The target is protoporphyrinogen oxidase from Bacillales.

Target sequence: MTITVKTLERCNKETEETLAVETPEFLQQKLAYLKEHQEEFLYAASDDFANLKMDAVVLEFDETFKVYTALFGLRLQKKVSAQLKAYLRDNLKGMLGSSSAMFAGDEGIWEINVALDAMKGFSGEETIQQAYELLLGFVTGMLGEIEGQ

Starting binder sequence: MSKEKEKMKKRRKRFKKIRRLAKEALDFLEEELKSLGGFTEEEIEEIMEEFYEELQEELMDKIYKKRKEDEDEEERRRRRRR

Backbone model:
């Protein structure tokens, strides 16, 4: 599955200012770009995310645990907490910083952070496009488990 | 700058701050467990993973509960002033 983006922005971690609005060609950049530029995070919006009930996605290399993380909101009800947390526990490798998820009652969404390094199929050699595709496959599986039950 | 992007930036800062605080506590715990002796490296890793998961979850629970309480208080203030 090939992802398309509405926007793809490189942002500074400290100031949060947009450093550049990249064209879709930037998706071909290696994910390791984020490890080489740890002062940056990548902000993306896409209809492909929205189709999975996600809002925008932040990708960055997390210096604390040395993993690539994706941060996003997921529009599911609070009542799915046990199922959502079970999916995260059962489908991510046991490692520090593999996931966090909290329901934001003021916004009616789950706010989720996951380590791509903890996902099945992660190699460290992905392009940014492939990293998003790995994430979307992960979320697709989550929705299938939660909504198929 | 859109509202969605601003919300994402605030979300990012919260998650990152909690992760860093929990990791600092983990580093201290790891040092102390090694100093005590009697634990294998595997036992230390299991203790560390479990401790981190619970600590960051509790910190996040408190932050999100406070966030909800603040929203409810602001809503009540708006209703009293109509």
């Amino acid at each position: 599955m090939t992802i398309t983006v509405k926007t793809l922005e490189r942002c500074n971690k400290e100031t949060e200012e947009t450093l550049a609005v990249e064209t879709p060609e930037f998706l071909q950049q290696k994910l390791a770009y984020l490890k080489e530029h740890q002062e940056e995070f990548l902000y993306a919006a896409s209809d492909d995310f929205a189709n999975l009930k996600m809002d925008a996605v932040v990708l960055e290399f997390d210096e604390t645990f040395k993993v690539y993380t994706a941060l996003f909101g997921l529009r599911l009800q609070k009542k799915v907490s046990a199922q959502l947390k079970a999916y995260l526990r059962d489908n991510l490798k046991g490692m520090l910083g593999s996931s966090s998820a909290m329901f934001a009652g003021d916004e009616g969404i789950w706010e989720i952070n996951v380590a791509l390094d903890a996902m099945k199929g992660f190699s460290g050699e992905e392009t940014i496009q492939q990293a998003y595709e790995l994430l979307l496959g992960f979320v697709t599986g989550m929705l299938g488990e939660i909504e198929g039950q | 700058m859109s509202k969605e992007k601003e919300k994402m930036k605030k979300r990012r800062k919260r998650f990152k701050k909690i992760r860093r605080l929990a990791k600092e506590a983990l580093d201290f715990l790891e040092e102390e467990l090694k100093s005590l002796g009697g634990f294998t490296e595997e036992e230390i890793e299991e203790i560390m993973e479990e401790f981190y998961e619970e600590l960051q979850e509790e910190l996040m629970d408190k932050i999100y509960k406070k966030r909800k309480e603040d929203e409810d208080e602001e809503e009540r203030r708006r209703r009293r002033r109509r």

All structures and effects on binding described here come from computational prediction, and none has been measured in the laboratory.

The first trial changes the binder's arginine 20 to threonine and is predicted to be neutral. The arginine, in the first helix, only grazes the target's Glu63 and Thr64, and threonine still grazes Thr64, so there seems little to lose. The starting binder remains the best design so far.

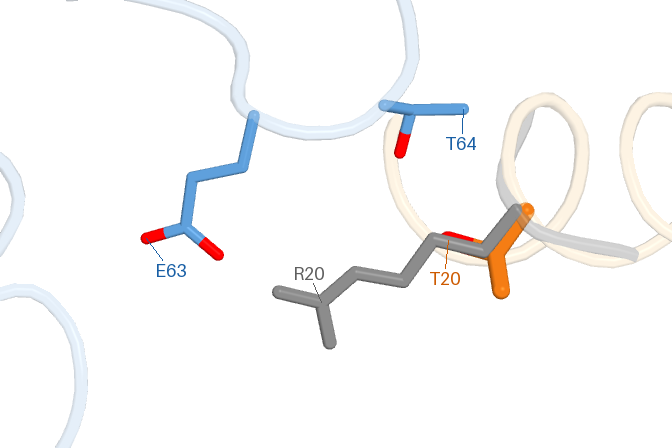
Arginine 20 to threonine beside the target's Glu63 and Thr64, with the old side chain gray, the new one orange and target residues blue. These views use one predicted model apiece and draw its polar contacts as dashes; only those that persist from model to model count as bonds in the text.

Changing arginine 11 to tyrosine leaves predicted binding about the same, and arginine stays. The salt bridges to the target's Asp55 and Glu111 disappear, but the tyrosine still rests against Leu71 and Glu111 and hydrogen bonds to Ile112 and Asn113. The new contacts may offset the lost ones.

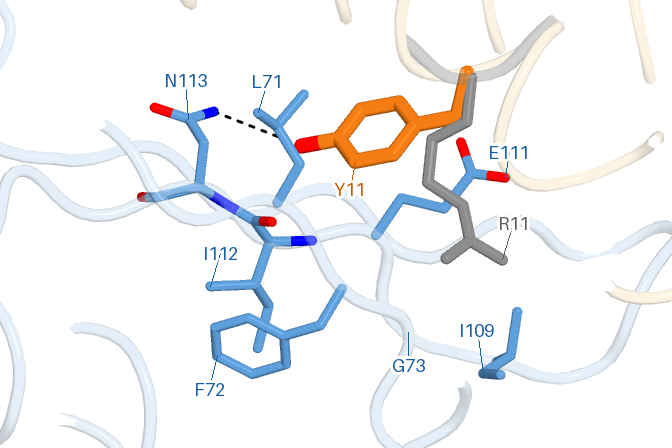
Arginine 11 to tyrosine, with the target's Leu71, Glu111, Ile112 and Asn113.

Phenylalanine 15 to isoleucine is predicted to be neutral and is not kept. The ring lies across the target's Leu71, Ser100, Glu111 and Asn113, whereas isoleucine reaches only Asn113. The contacts do not explain why this loss is tolerated.

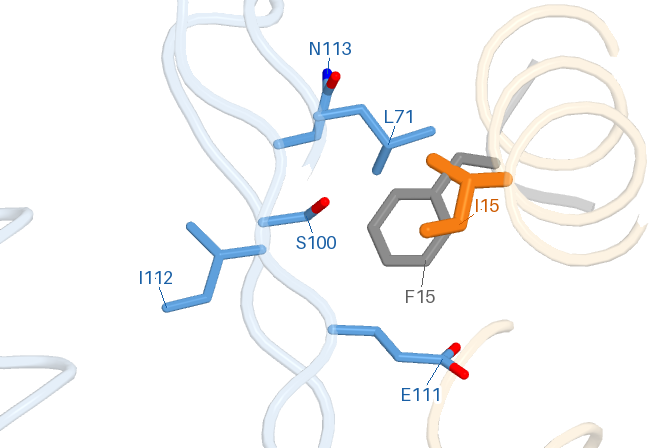
Phenylalanine 15 to isoleucine, with the target's Leu71, Ser100, Glu111 and Asn113.

Turning lysine 16 into aspartate makes no appreciable difference to predicted binding, so lysine remains. It forms a salt bridge with the target's Glu60 but sits near the like charge of the target's Lys13. Aspartate gives up both and approaches the acidic Asp62, suggesting that neither charge suits this mixed patch perfectly.

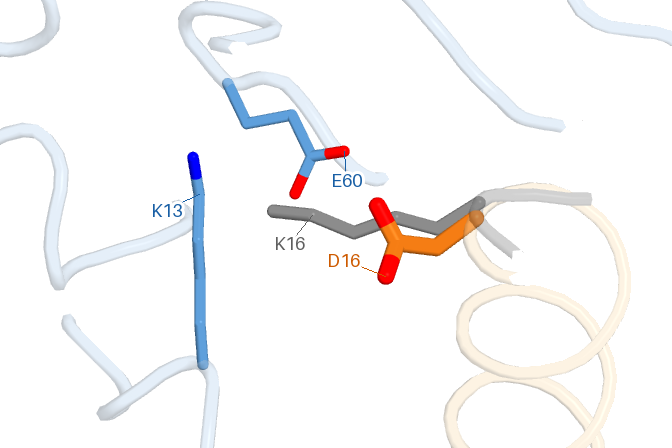
Lysine 16 to aspartate, with the target's Lys13 and Glu60.

The next trial combines arginine 11 to leucine, methionine 60 to histidine and tyrosine 64 to arginine. The set is predicted to be neutral and is dropped. Leucine loses the salt bridges but still touches the target's Leu71 and Glu111. In the second helix, histidine stays against the target's Met102, and the new arginine replaces the tyrosine's hydrogen bond to Glu111 with a salt bridge, perhaps preserving its role.

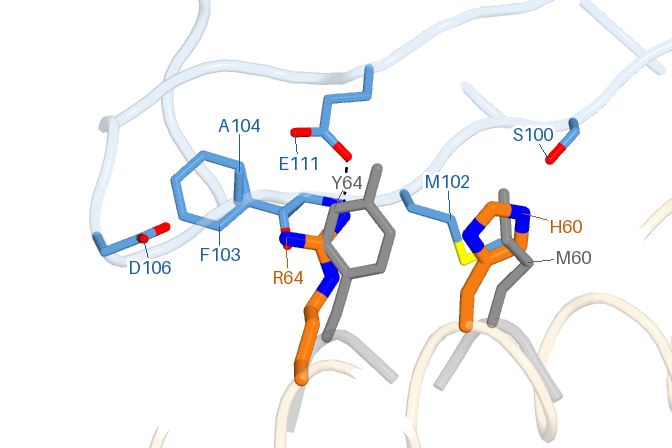
Tyrosine 64 to arginine and methionine 60 to histidine, with the target's Met102, Phe103, Ala104 and Glu111.

With lysine 13 changed to serine, the binder is predicted to bind about as well, and lysine is retained. Serine cannot hold the salt bridge to the target's Glu16, but the binder's Arg12 takes up that partner, which may compensate.

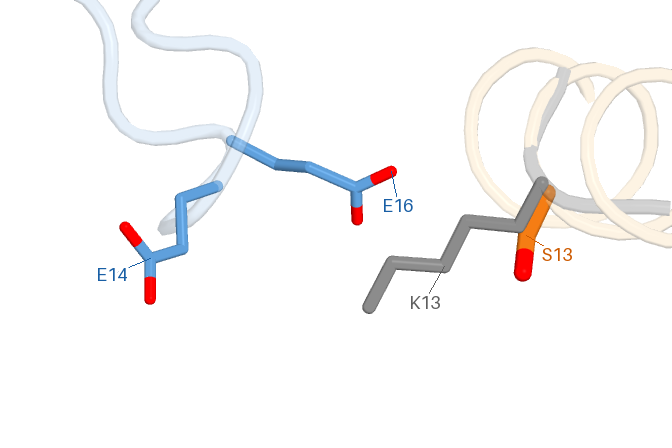
Lysine 13 to serine, with the target's Glu14 and Glu16.

Lysine 9 to leucine is predicted to strengthen binding. The lysine, in the first helix, lies against the target's Glu16 and hydrogen bonds to its backbone. Leucine loses that bond but touches both Glu16 and Phe41, and covering the aromatic ring with a nonpolar side chain plausibly accounts for the gain. This becomes the best design so far.

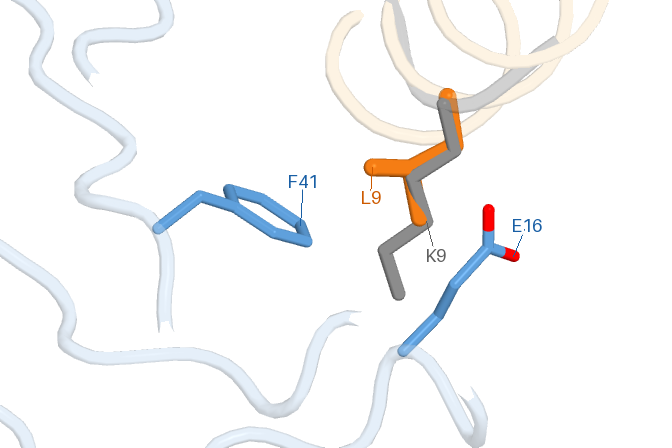
Lysine 9 to leucine, with the target's Glu16 and Phe41.

Together, lysine 5 to glutamate, lysine 7 to glycine and arginine 14 to glutamate are predicted to weaken binding greatly, and they are discarded. Position 5 loses its salt bridge to the target's Glu9 and its hydrogen bond to Thr18, position 7 its light contact with Glu107, and position 14 its salt bridge to Glu111. Reversing charges opposite acidic residues is a likely cause, though glycine may also destabilize the helix.

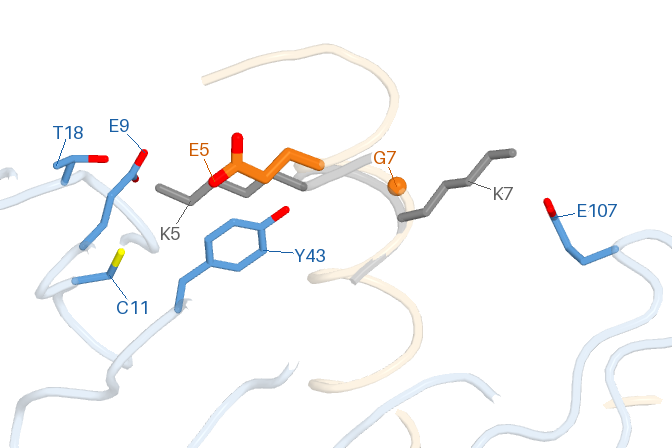
Lysine 5 to glutamate and lysine 7 to glycine, with the target's Glu9, Thr18, Tyr43 and Glu107.

When glutamate 71 is changed to tyrosine, the binder is predicted to bind better. The glutamate, in the second helix, places a negative charge against the target's Asp106. Tyrosine keeps the contact without the charge, probably relieving repulsion, and the binder's Lys68 now reaches the target's Gly105. Tyr71 joins Leu9 in the best design so far.

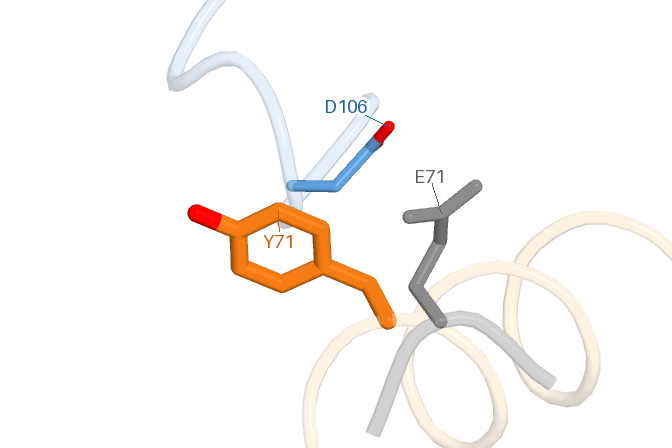
Glutamate 71 to tyrosine, with the target's Asp106.

Methionine 48 to leucine is predicted to be neutral and is not adopted. Both side chains only brush the target's Leu96, so this second-helix position appears peripheral.

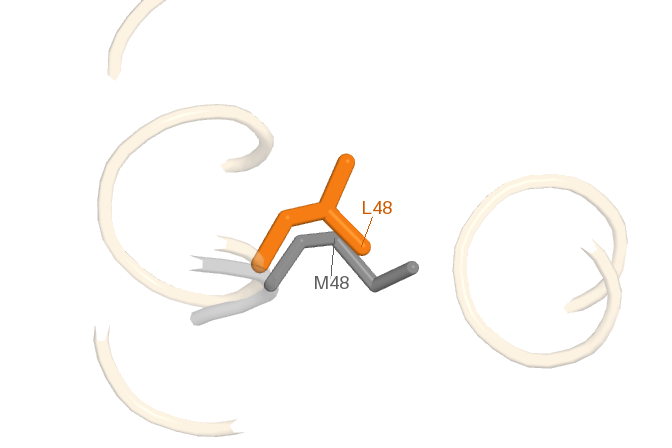
Methionine 48 to leucine, with no target residue close enough to be drawn.

A trial of glutamate 4 to aspartate, arginine 11 to glutamine and arginine 14 to glutamate is predicted to be strongly deleterious, and none is kept. Position 4 loses only a faint contact with the target's Tyr43, but both arginines surrender their salt bridges to Glu111, and Arg11 also its bridge to Asp55. Since other replacements of Arg11 are tolerated, suspicion falls on glutamate 14, shared with the earlier large loss, although it is never tested alone.

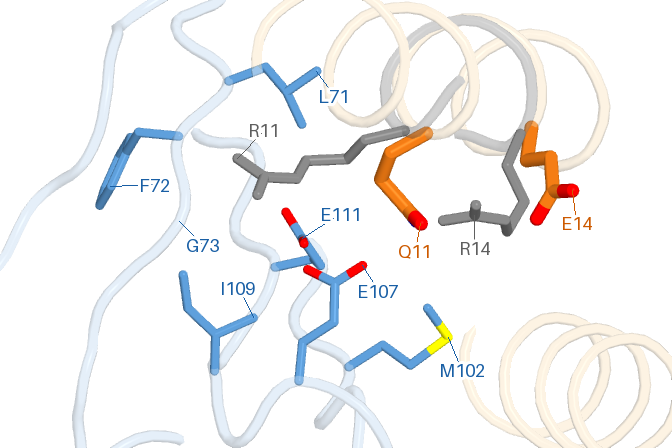
Arginine 11 to glutamine and arginine 14 to glutamate, with the target's Leu71, Glu107 and Glu111.

Predicted binding is essentially unchanged by lysine 5 to leucine, leucine 9 to isoleucine and methionine 60 to leucine, which are set aside. Leucine 5 exchanges its polar contacts for one with the target's Cys11 while staying against Tyr43. Isoleucine still reaches the target's Phe41, and leucine 60 still meets Met102, so the nonpolar contacts survive.

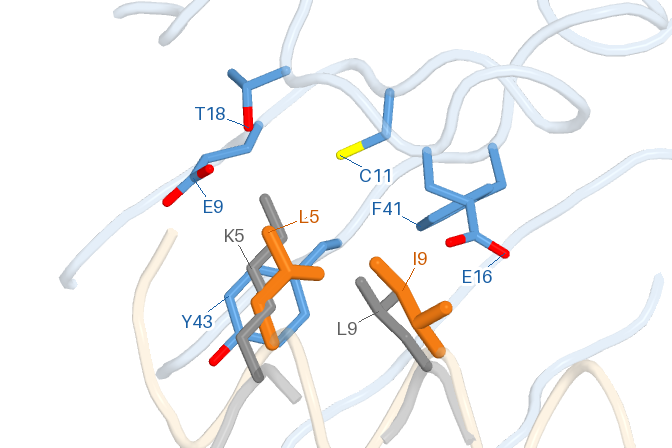
Lysine 5 to leucine and leucine 9 to isoleucine, with the target's Cys11, Glu16, Phe41 and Tyr43.

The binder is predicted to bind worse with leucine 9 to valine, arginine 19 to lysine and glutamate 53 to proline, so these are dropped. Valine falls short of the target's Phe41, while lysine keeps the salt bridge to Asp62. Proline removes only glancing contacts with the target's Gly97 and Ser99, but it lacks the backbone hydrogen needed within a helix and may distort the second one.

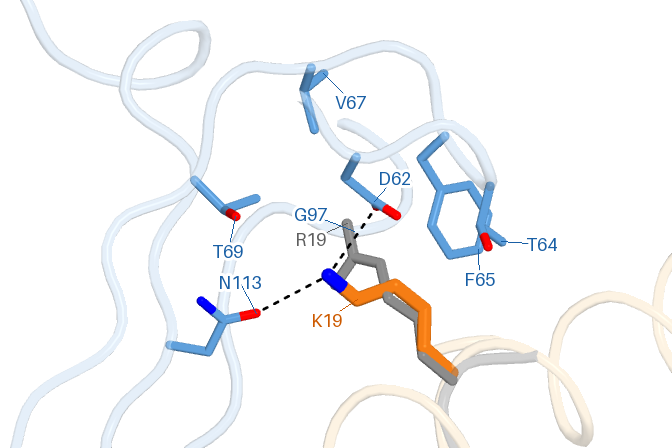
Arginine 19 to lysine, with the target's Asp62, Thr64, Phe65, Gly97 and Asn113.

On its own, arginine 19 to lysine is predicted to be neutral, and arginine stays. Lysine maintains the contacts with the target's Asp62 and Phe65 and hydrogen bonds to Asn113 instead of the Gly97 backbone. The preceding loss therefore probably comes from the valine, the proline or both.

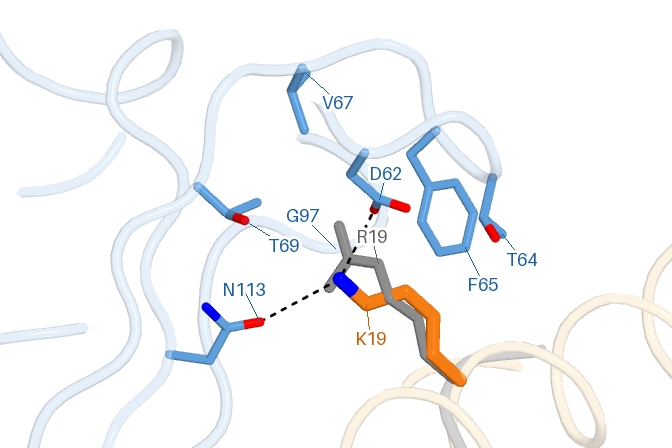
Arginine 19 to lysine as a single change, with the target's Asp62, Phe65, Gly97 and Asn113.

Phenylalanine 15 to tyrosine is predicted to weaken binding and is not carried forward. Tyrosine hydrogen bonds to the target's Asn113 but leaves Leu71, Ser100 and Glu111. Isoleucine loses the same contacts without penalty, so the cost may lie in accommodating the hydroxyl group.

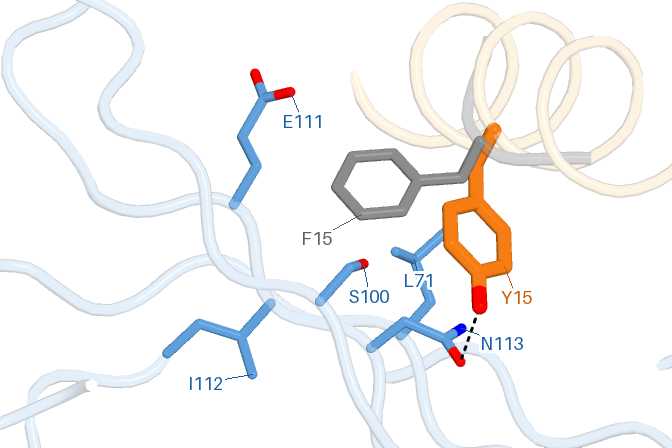
Phenylalanine 15 to tyrosine, with the target's Leu71, Ser100, Glu111 and Asn113.

With methionine 8 to phenylalanine, lysine 16 to methionine and tyrosine 52 to methionine, the binder is predicted to bind far worse, and the set is discarded. Position 16 loses salt bridges to the target's Glu60 and Asp62, while position 52 still meets Phe65 and Leu96. At position 8, the ring stays by the target's Tyr43 and Val58 but trades Leu71 for Asp55 and Phe72. Its bulk may crowd this site, though the trial cannot separate the changes.

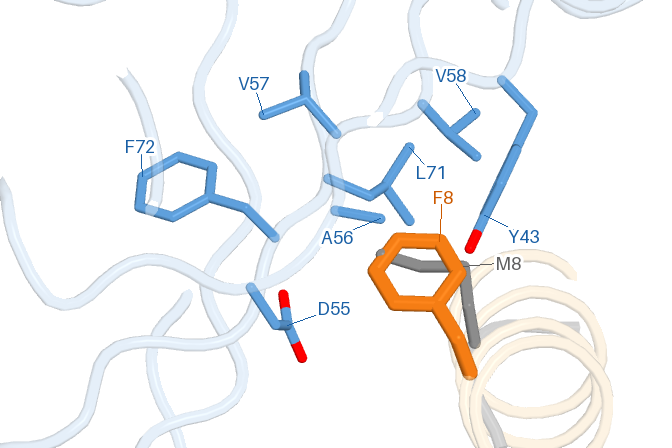
Methionine 8 to phenylalanine, with the target's Tyr43, Asp55, Val58, Leu71 and Phe72.

Tyrosine 64 to methionine is predicted to be deleterious, so tyrosine remains. Methionine still touches the target's Met102 and Ala104 but loses Phe103 and the hydrogen bond to Glu111. The tolerated arginine at this position also engages Glu111, suggesting that a polar link to it matters.

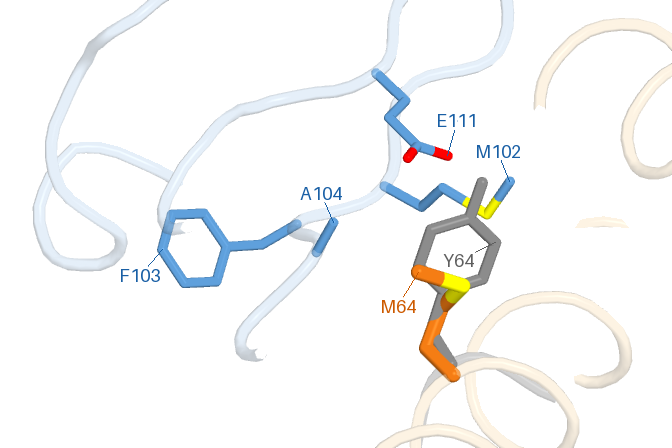
Tyrosine 64 to methionine, with the target's Met102, Phe103, Ala104 and Glu111.

Shortening methionine 60 to alanine is predicted to weaken binding, and methionine is kept. Alanine still touches the target's Met102, but the binder's Gln56 loses its hydrogen bond to the target's Ser100. As histidine and leucine are tolerated in combination with other changes, this position probably needs some bulk.

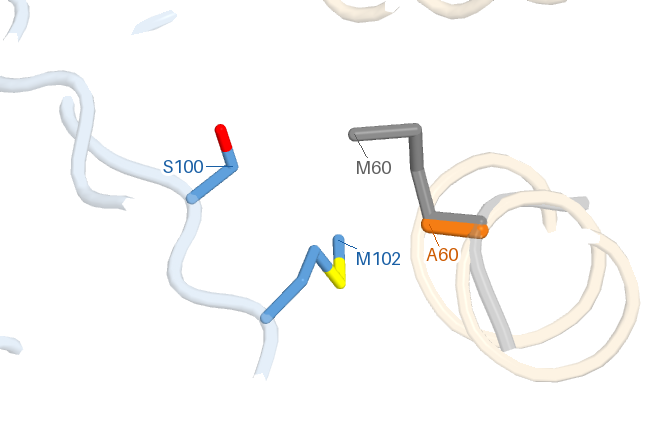
Methionine 60 to alanine, with the target's Ser100 and Met102.

Methionine 8 to valine, aspartate 61 to lysine and arginine 67 to lysine are together predicted to be beneficial, and all are carried forward. Valine retains only the target's Tyr43, withdrawing from Ala56, Val57, Val58 and Leu71. Lysine 61 settles against Met102, which aspartate only grazes, and lysine 67 keeps the salt bridges to Asp106 and Glu107 but not Glu111. The contacts do not clearly explain the gain, and no single change can be credited.

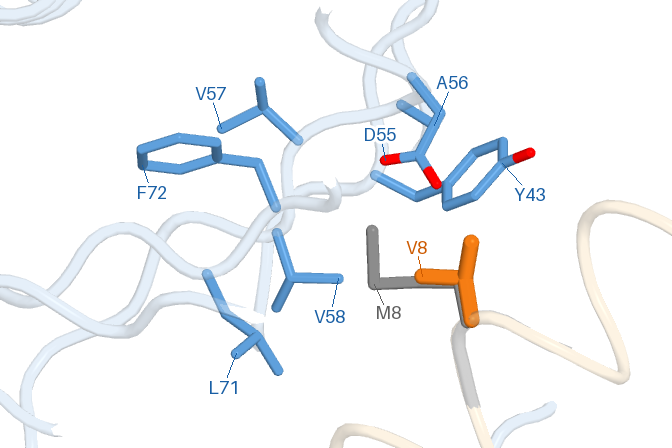
Methionine 8 to valine, with the target's Tyr43, Ala56, Val57, Val58 and Leu71.

This design, carrying Val8, Leu9, Lys61, Lys67 and Tyr71, is the best overall. It is predicted to bind far better than the starting binder, and its interface is modelled with confidence.

Final binder sequence: MSKEKEKVLKRRKRFKKIRRLAKEALDFLEEELKSLGGFTEEEIEEIMEEFYEELQEELMKKIYKKKKEDYDEEERRRRRRR

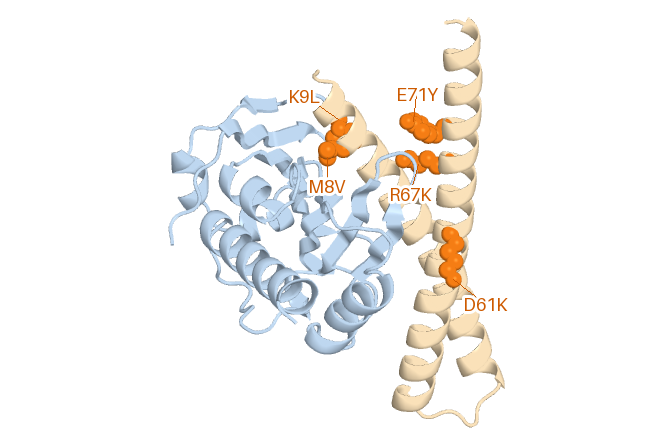
The final complex, with the target pale blue, the binder pale orange and side chains that differ from the start as orange spheres.

The predictions favor a binder that meets this target's acidic surface with positive or uncharged side chains and covers its nonpolar patches. On the first helix, they favor leucine or isoleucine at position 9 against the target's Phe41, a nonpolar residue at 15, and arginine or lysine at 19 facing Asp62. Arginines at 11 and 14 pair with the target's Glu111, though position 11 also accepts tyrosine or leucine. On the second helix, they favor some bulk at 60 against the target's Met102, a long side chain at 64 that can bond to Glu111, and uncharged tyrosine at 71 beside Asp106. Valine 8 and lysines 61 and 67 are supported only as a set, while positions 13, 20 and 48 tolerate the changes tried.

The predictions disfavor tyrosine at 15, alanine at 60, methionine at 64 and glutamate at 71. With less certainty, because these appear only alongside other changes, they also argue against glutamate at 5 or 14, phenylalanine at 8, a side chain at 9 too short to reach the target's Phe41, and glycine or proline within the helices.